Tuning a nanobody against a 2Fe-2S ferredoxin-type protein

The starting design is a nanobody that sits on a 2Fe-2S ferredoxin-type domain-containing protein from Myxococcota, using all three CDR loops and part of its framework. Every structure here is computed, and so is every verdict on binding; nothing was measured.

Target: MPTVTFESADGSIKKTVDAPKGGSLADLCDDHEAPIPFSCRSASCATCHIEVLEGAEALLPPEDEELDVLEAIDAAPPRFRLACCAKMKAGAATVRVRAQNDY

Starting nanobody: QVQLQESGGGLVQPGGSLRLSCIASGRTSDIIIMGWFRQVPGKERTFVSGIFWDDGSTYYVNSVKGRFTISRDRAKNTVYLQMNSLKPEDTAVYYCAAMLRGEYEDYWGQGTQVTVSS

The predicted pose of the binder on its target:
């Protein structure tokens, strides 16, 4: 079963959700109250900055807007992504990510 | 563990081309993504390009799009960076990087110097 685990920045909160059809990490966070903070949700800020702990290959490649924001904060894919931009590939296995910011 | 070895750096005139290679050895069956970074003295390493090992999907920092091409040869466990239309601002030490399935740490090569100068 494809799953995504979302971890809070200090690691004290972890949410594992089933993602049988993959899809947007932002939508999964909203549906399951995962501990990833969001602000702009449009690749114009870095609030949803995450570290990919497992399954980086199961996410679609970052697009230009995401890469620009990551470069501006000196973060690099594929280890670091923006949760508002990240989408799971169809048939993805297991993804685990950790927030880099707190609410 | 994997070991990464870069090659192909050198001195080239503006507008010239170089092709970098990076050979991986060790636990190469676990490689999921490889890429290139570069570092200018006094600054942090910055992302250049990446390639997904399985399906070959690629992505590039905007400053190199249209000039650099990443590719891989899975049979040789090698990733390449074809650098065309080189500019003085491309001068840096170029590092190969690999991410392995199930590991938090990324693996890095020793770097190869690219110098673009008249």
């Amino acid at each position: 079963m494809p799953t995504v685990t979302f971890e809070s920045a200090d690691g004290s909160i972890k949410k594992t959700v089933d993602a049988p059809k993959g899809g947007s990490l932002a939508d999964l966070c909203d549906d399951h109250e995962a501990p990833i903070p969001f602000s702009c949700r449009s690749a114009s800020c870095a609030t949803c900055h995450i570290e990919v702990l497992e399954g980086a290959e199961a996410l679609l490649p970052p697009e230009d807007e995401e890469l620009d924001v990551l470069e501006a904060i000196d973060a690099a894919p594929p280890r670091f992504r923006l949760a508002c931009c990240a989408k799971m590939k169809a048939g993805a296995a297991t993804v685990r990510v950790r927030a880099q910011n707190d609410y | 563990q994997v070991q990464l070895q870069e090659s192909g750096g050198g001195l080239v005139q503006p507008g010239g081309s170089l092709r970098l290679s990076c050979i991986a050895s060790g636990r190469t069956s676990d490689i999921i993504i490889m890429g290139w970074f570069r570092q200018v003295p006094g600054k942090e390493r910055t992302f250049v390009s990446g390639i997904f090992w399985d399906d070959g999907s690629t992505y590039y920092v905007n400053s190199v799009k249209g000039r650099f091409t990443i590719s891989r040869d899975r049979a040789k466990n090698t990733v390449y960076l074809q650098m065309n239309s080189l500019k003085p601002e491309d001068t840096a030490v170029y590092y190969c990087a690999a991410m392995l399935r199930g590991e938090y740490e990324d693996y890095w090569g020793q770097g190869t110097q690219v110098t673009v100068s008249s």

Residues are numbered sequentially along each chain, without an antibody numbering scheme. The binder's I33, F37, F47, Y59 and M99 cover a target loop running through A76, P77 and P78, while its F52 lies against target E57, P61 and K89. Binder D55, K65, R101 and D106 form salt bridges with target K89, D64, E57 and R79, respectively. Each mutant is made from the incumbent, the best design so far, and compared with it.

Mutant 1. Problem: What do S57Y and E105Y do to binding? Solution: Predicted binding becomes much weaker, and the starting design stays. Binder S57 in CDR2 only grazes target P61, as E105 in CDR3 grazes target R79. With two bulky tyrosines the nanobody cannot be placed reliably, so neither can be singled out.

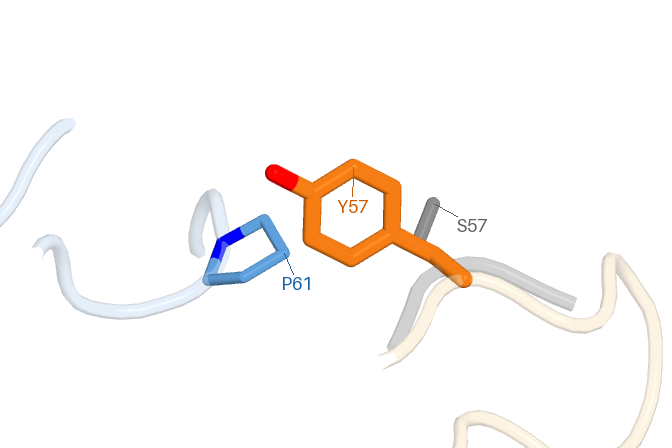
S57Y beside target P61, with the old side chain gray, the new one orange and target residues blue. Only one of the repeated predictions is pictured each time, with dashes for its possible hydrogen bonds; some don't hold up in repeat predictions, and the text doesn't count them.

Mutant 2. Problem: How would you summarise the effect of I32V, I33H, E103Y and Y104F? Solution: Enhanced binding is predicted, and all four mutations enter the incumbent. In CDR1, V32 still meets target E57, and H33 keeps target P78 but releases A56. In CDR3, Y103 just brushes target R79, while F104 leaves L53 but retains the backbone hydrogen bond to R79. Binder F52 trades target K89 for P78. These small shifts do not clearly explain the gain.

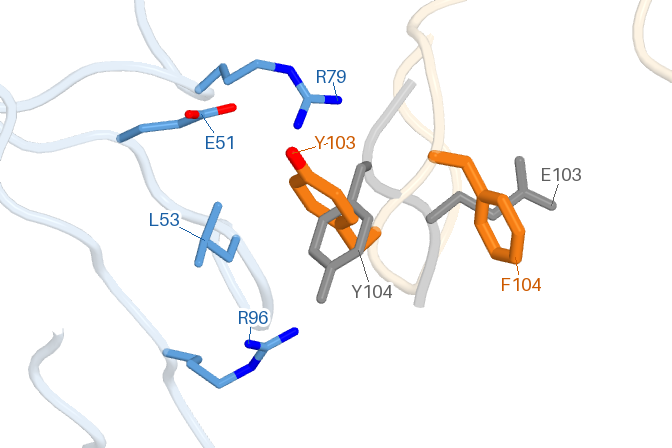
Y104F and E103Y with target E51, L53, R79 and R96.

Mutant 3. Problem: Can you tell what F52S and S57Q do to affinity? Solution: They lower it sharply in the prediction, so both are dropped. Binder F52 in CDR2 rests on target E57, P61 and P78, and the mutant has no dependable pose. Serine probably cannot replace a ring lying against prolines, though glutamine may contribute.

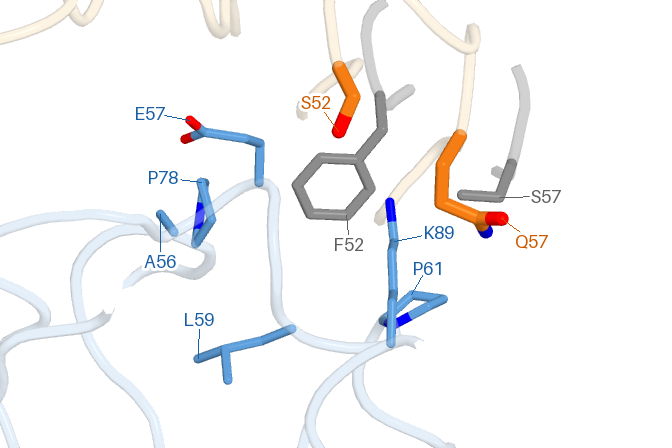
F52S and S57Q near target E57, P61, P78 and K89.

Mutant 4. Problem: What consequence do H33Y, F52G, D55G and S57D have? Solution: Modelled binding becomes far weaker, and the incumbent stands. Y33 holds target P78, and binder D57 reaches P61 and takes over the salt bridge to K89. However, neither glycine keeps a steady contact, and the pose shifts, loosening the hold on target A56, E57 and L67. A replacement charge pair seems too little to offset the lost packing.

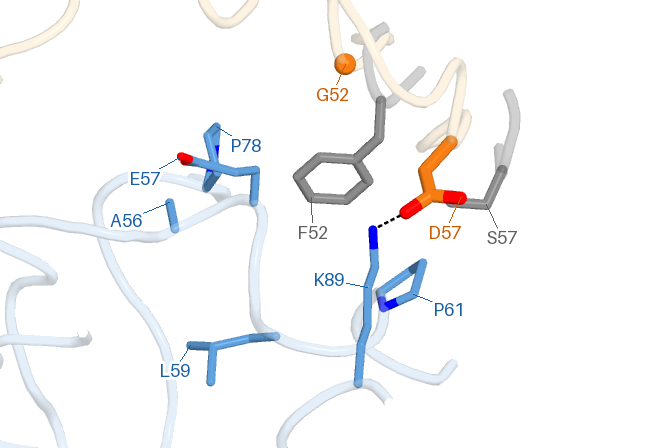
F52G and S57D near target E57, P61, P78 and K89.

Mutant 5. Problem: How is binding affected by Y59D and Y103F? Solution: Greatly reduced binding is expected, and neither is kept. Binder Y59 in CDR2 spans target P61, P62, L67 and P77, whereas aspartate reaches only P62. F103 stays peripheral, skimming target L53 and R79. The likelier cost is putting a short, charged group on a nonpolar patch.

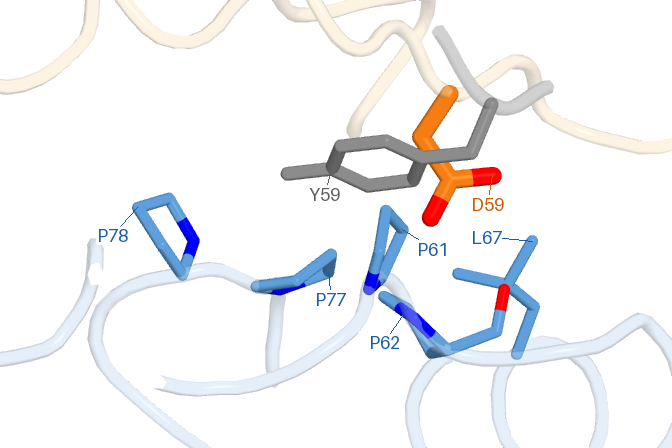
Y59D among target P61, P62, L67 and P77.

Mutant 6. Problem: Where do Y59H and Y103D take affinity? Solution: They lower the predicted affinity and are set aside. Histidine retains target P62 and P77 but misses P61 and L67. The backbone hydrogen bond to target R79 merely moves from binder F104 to D103. The setback is milder than the previous one, consistent with a smaller ring doing part of tyrosine's job.

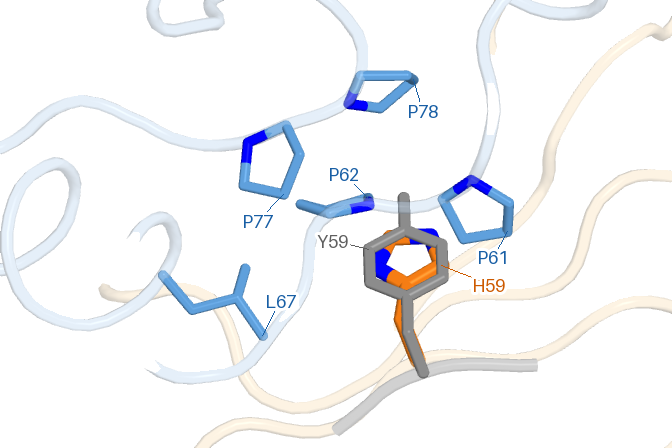
Y59H among target P61, P62, L67 and P77.

Mutant 7. Problem: What happens to binding with H33W and G102F? Solution: It is computed to become much weaker, leaving the incumbent in place. Tryptophan meets target P78 as histidine does, and CDR3 position 102 has no lasting target contact either way. The contacts offer no explanation; losing glycine's backbone freedom is one possibility.

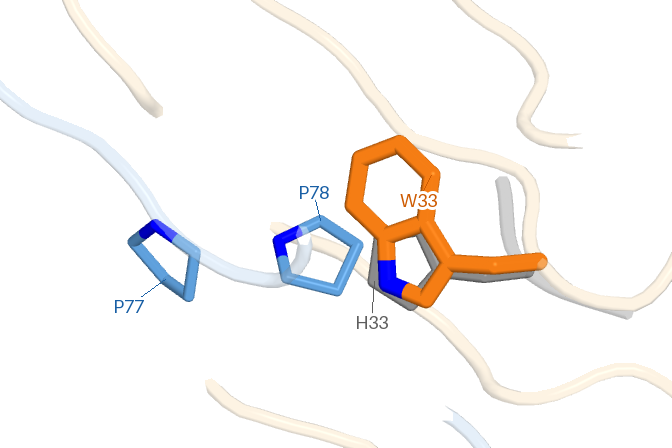
H33W beside target P77 and P78.

Mutant 8. Problem: How would you sum up F52Y with D55E? Solution: Predicted binding is essentially unaltered, so the incumbent stays. Y52 keeps target E57 and P61, though not P78, and binder E55 maintains the salt bridge to target K89. Preserving both ring and charge apparently preserves what matters.

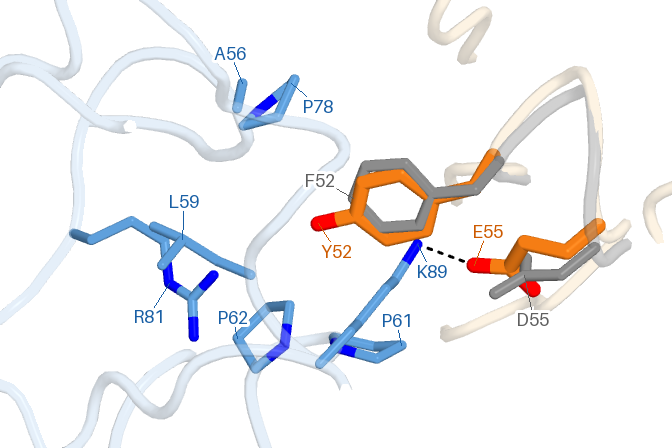
F52Y and D55E near target P61, P78 and K89.

Mutant 9. Problem: What do V32N and D106A do to affinity? Solution: They lower it steeply in the model and are discarded. Binder V32 lies against target E57, and D106 in CDR3 pairs with target R79. The mutations make the first polar and strip the second of its charge. No convincing pose emerges, and either could be responsible.

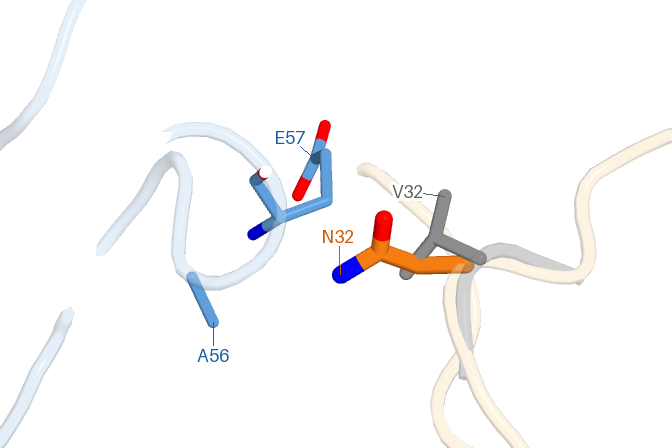
V32N near target A56 and E57, with the two binders superimposed.

Mutant 10. Problem: What follows for binding from S57W and D106Q? Solution: Far weaker binding is predicted, and the incumbent holds. Glutamine cannot form the salt bridge to target R79, while tryptophan adds great bulk where serine skims target P61 and K89. Crowding is plausible, as with tyrosine at this position, but the pose is too uncertain to show it.

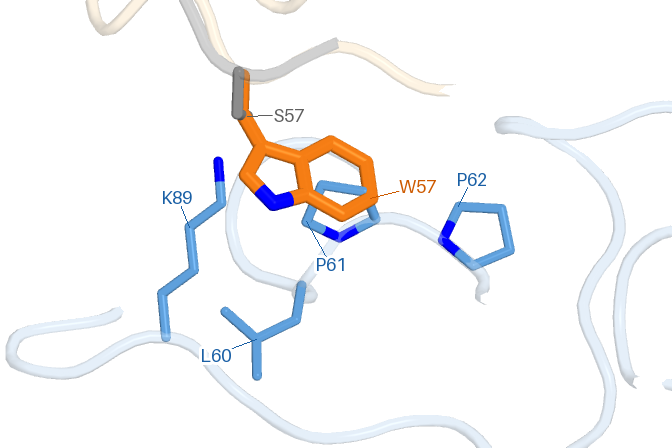
S57W near target P61, P62 and K89, with the two binders superimposed.

Mutant 11. Problem: What is the net effect of F52V, Y59R, F104N and D106E? Solution: Greatly reduced binding is expected, and none is adopted. Three aromatic rings go at once, including the two that cover target P61, and the acid facing target R79 lengthens. No reliable placement is found, perhaps because so much nonpolar surface disappears.

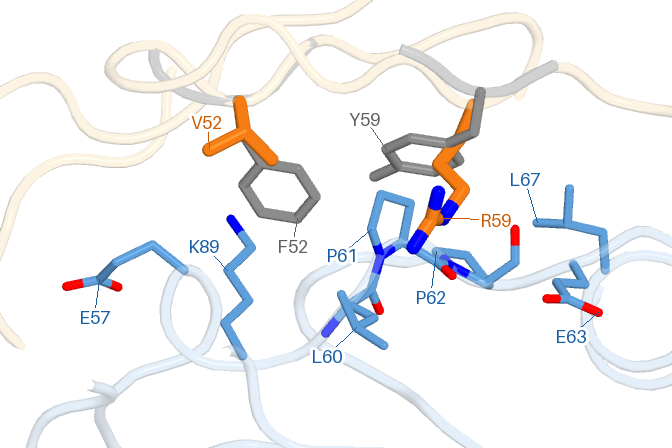
Y59R and F52V near target E57, P61, P62 and L67, with the two binders superimposed.

Mutant 12. Problem: Which way do H33E and S57L move affinity? Solution: They lower the computed affinity greatly, so the incumbent remains. Binder L57 settles on target P61, and E33 still meets P78. However, binder F52 swaps target P78 for K89, and M99 loses target R79. An acid beside a proline, on an already acidic target, may outweigh leucine's added contact.

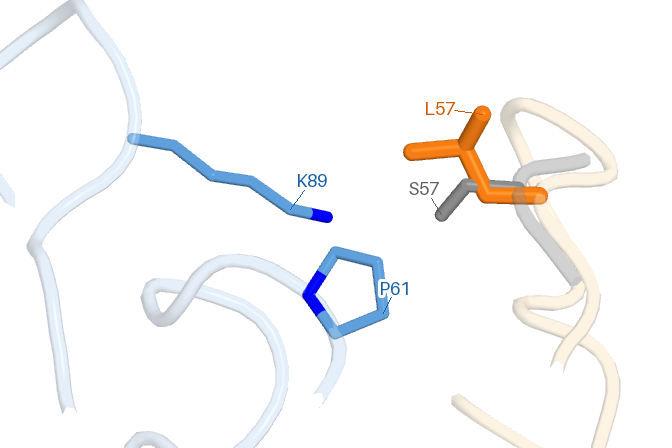
S57L beside target P61 and K89.

Mutant 13. Problem: What consequence do F52V and S57I have? Solution: Modelled binding becomes weaker, and the pair is dropped. Isoleucine sits against target P61, but valine gives up target E57, P61 and P78 and only grazes K89. The missing ring again looks like the cost.

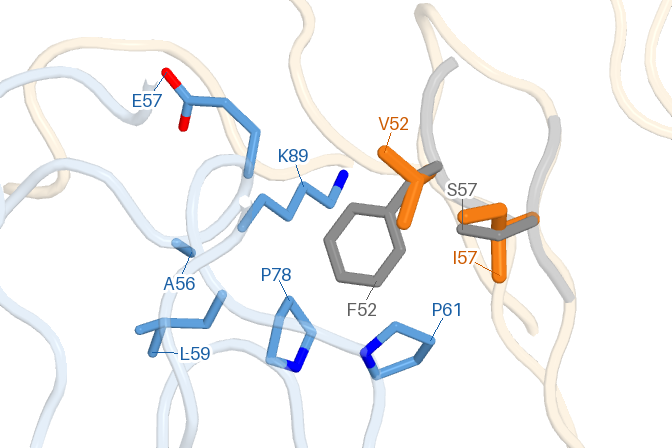
F52V and S57I near target E57, P61, P78 and K89.

Mutant 14. Problem: How would you summarise S57I with D106L? Solution: Enhanced binding is predicted, making this the incumbent. Binder I57 covers target P61, this time with F52 present. L106 exchanges the salt bridge to target R79 for packing on P78, and binder F104 gains target E51 and R79. Binder F52, Y59 and N62 lose target P78, L67 and D68, respectively. Added nonpolar contact seems to compensate, though the credit cannot be divided.

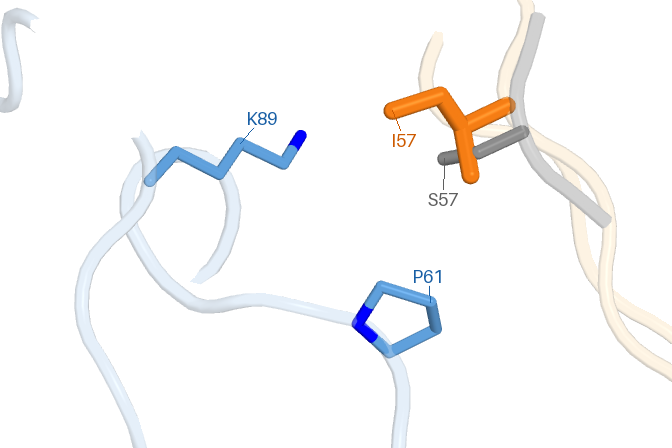
S57I beside target P61 and K89.

Mutant 15. Problem: Can you tell what V32I, M99A, F104S and E105D do to affinity? Solution: They lower it in the prediction, and the incumbent stays. I32 keeps target E57, S104 hydrogen-bonds to target E51, and D105 forms a salt bridge with R79. But binder M99 in CDR3 spans target A56, P78 and R79, whereas alanine scarcely reaches P78, and F104's packing also goes. The new polar links apparently fall short of replacing that coverage.

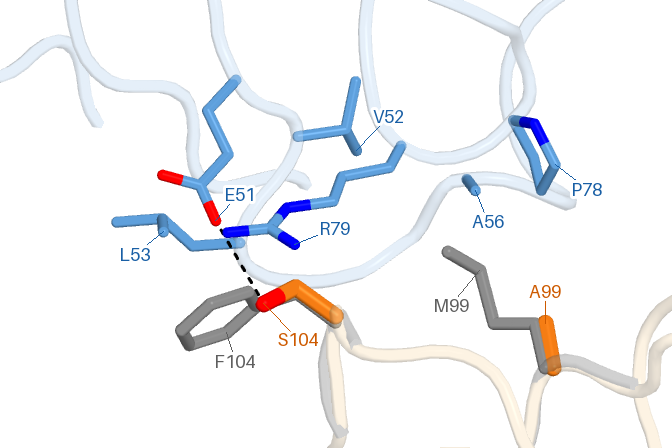
F104S and M99A near target E51, L53, A56, P78 and R79.

Mutant 16. Problem: What do F52K and M99V mean for binding? Solution: It is expected to become far weaker, and neither is retained. Lysine replaces the ring on target E57 and P61, bringing a positive charge near target K89. Valine probably lacks methionine's reach across target A56, P78 and R79. Without a trustworthy pose, both explanations remain inferences.

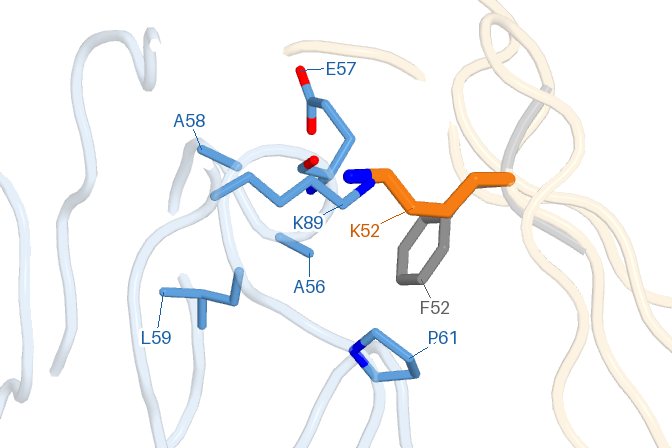
F52K near target E57, P61 and K89, with the two binders superimposed.

Mutant 17. Problem: How would you sum up V32Y with F52Y? Solution: Much reduced binding is predicted, so the incumbent stands. Both binder positions contact target E57 beforehand, and no settled pose is found afterwards. Since F52Y is tolerated in mutant 8, suspicion falls on the bulk at position 32, although the backgrounds differ.

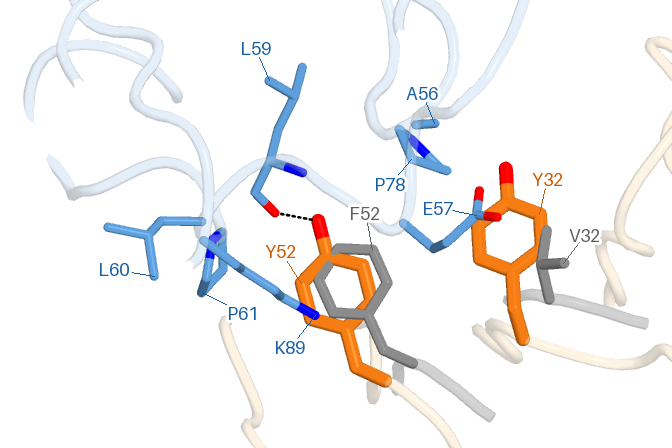
F52Y and V32Y near target A56, E57 and P61.

Mutant 18. Problem: What do H33N and L106M do to affinity? Solution: They lower the modelled affinity sharply and are discarded. Binder H33 and L106 both lean on target P78. A small amide and a more flexible chain may cradle that proline less well, but the mutant cannot be positioned firmly enough to tell.

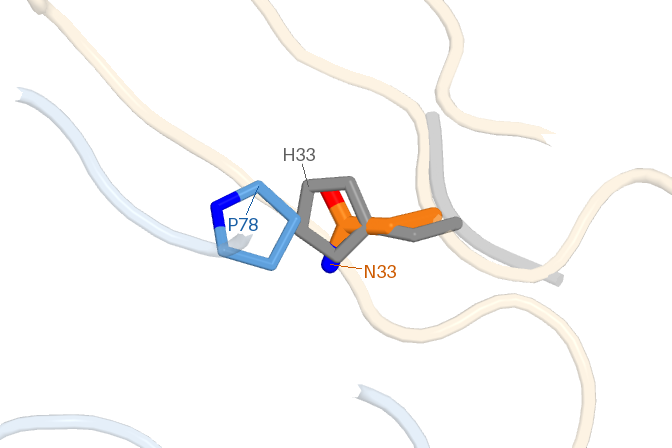
H33N beside target P78.

Mutant 19. Problem: What consequence do F104S and L106D have? Solution: Predicted binding becomes stronger, and both join the incumbent. D106 leaves target P78 and restores the salt bridge to R79. S104 gives up phenylalanine's packing on target E51, L53 and R79, now only brushing R79. Meanwhile binder Y103 settles onto target L53 and E54 and hydrogen-bonds to the backbone of G55. Shrinking its neighbour may make room for this tyrosine, though F104S brings no overall gain in mutant 15, so context matters.

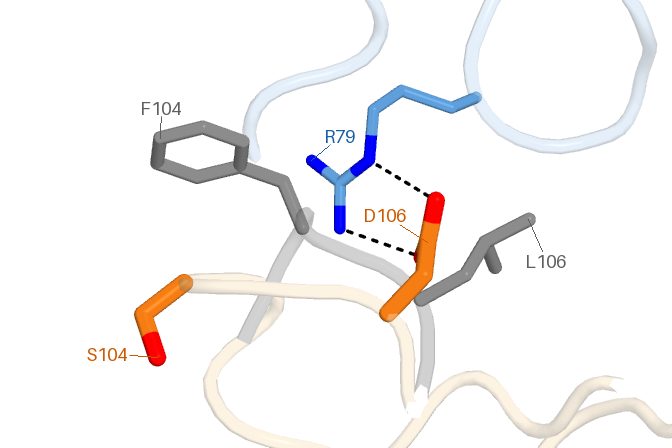
F104S and L106D beside target R79, with the two binders superimposed.

Mutant 19 is the best design overall, with a confidently modelled interface and predicted binding far better than at the start. It carries I32V, I33H, S57I, E103Y and Y104S.

Final nanobody: QVQLQESGGGLVQPGGSLRLSCIASGRTSDIVHMGWFRQVPGKERTFVSGIFWDDGITYYVNSVKGRFTISRDRAKNTVYLQMNSLKPEDTAVYYCAAMLRGYSEDYWGQGTQVTVSS

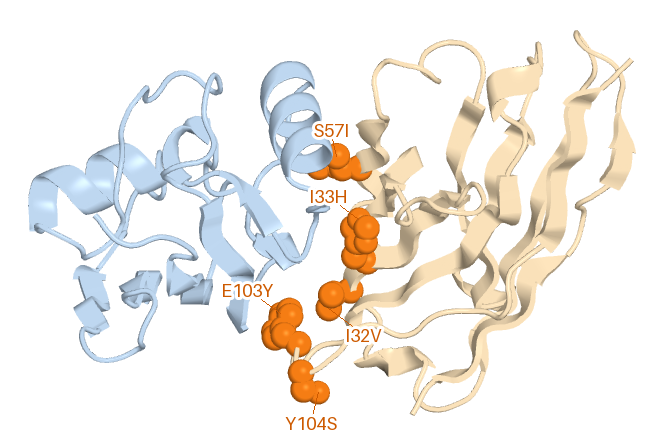
The final complex, with the target pale blue, the binder pale orange and side chains that differ from the start as orange spheres.

The predictions favor nonpolar cover for this target's prolines. That means an aromatic ring at binder position 52, isoleucine at 57 and tyrosine at 59 around target P61, P62 and P77, and methionine at 99 across target A56, P78 and R79. Binder V32 and H33 supply modest side chains against target E57 and P78, while framework F37 and F47 cover target A76, L67 and P77.

Around this packing, they favor an acid at binder 55 for target K89, aspartate at 106 for target R79, and the unchanged K65 for target D64. Leucine is a workable alternative at 106, so that salt bridge appears optional. Tyrosine at 103, beside a small residue at 104, packs on target L53 and E54 and hydrogen-bonds to G55, E57 and R79.

They disfavor removing the ring at binder 52, replacing Y59, shortening M99, and placing large aromatics at 32, 33 or 57. Because mutations always come in groups here, these preferences describe recurring patterns rather than isolated effects.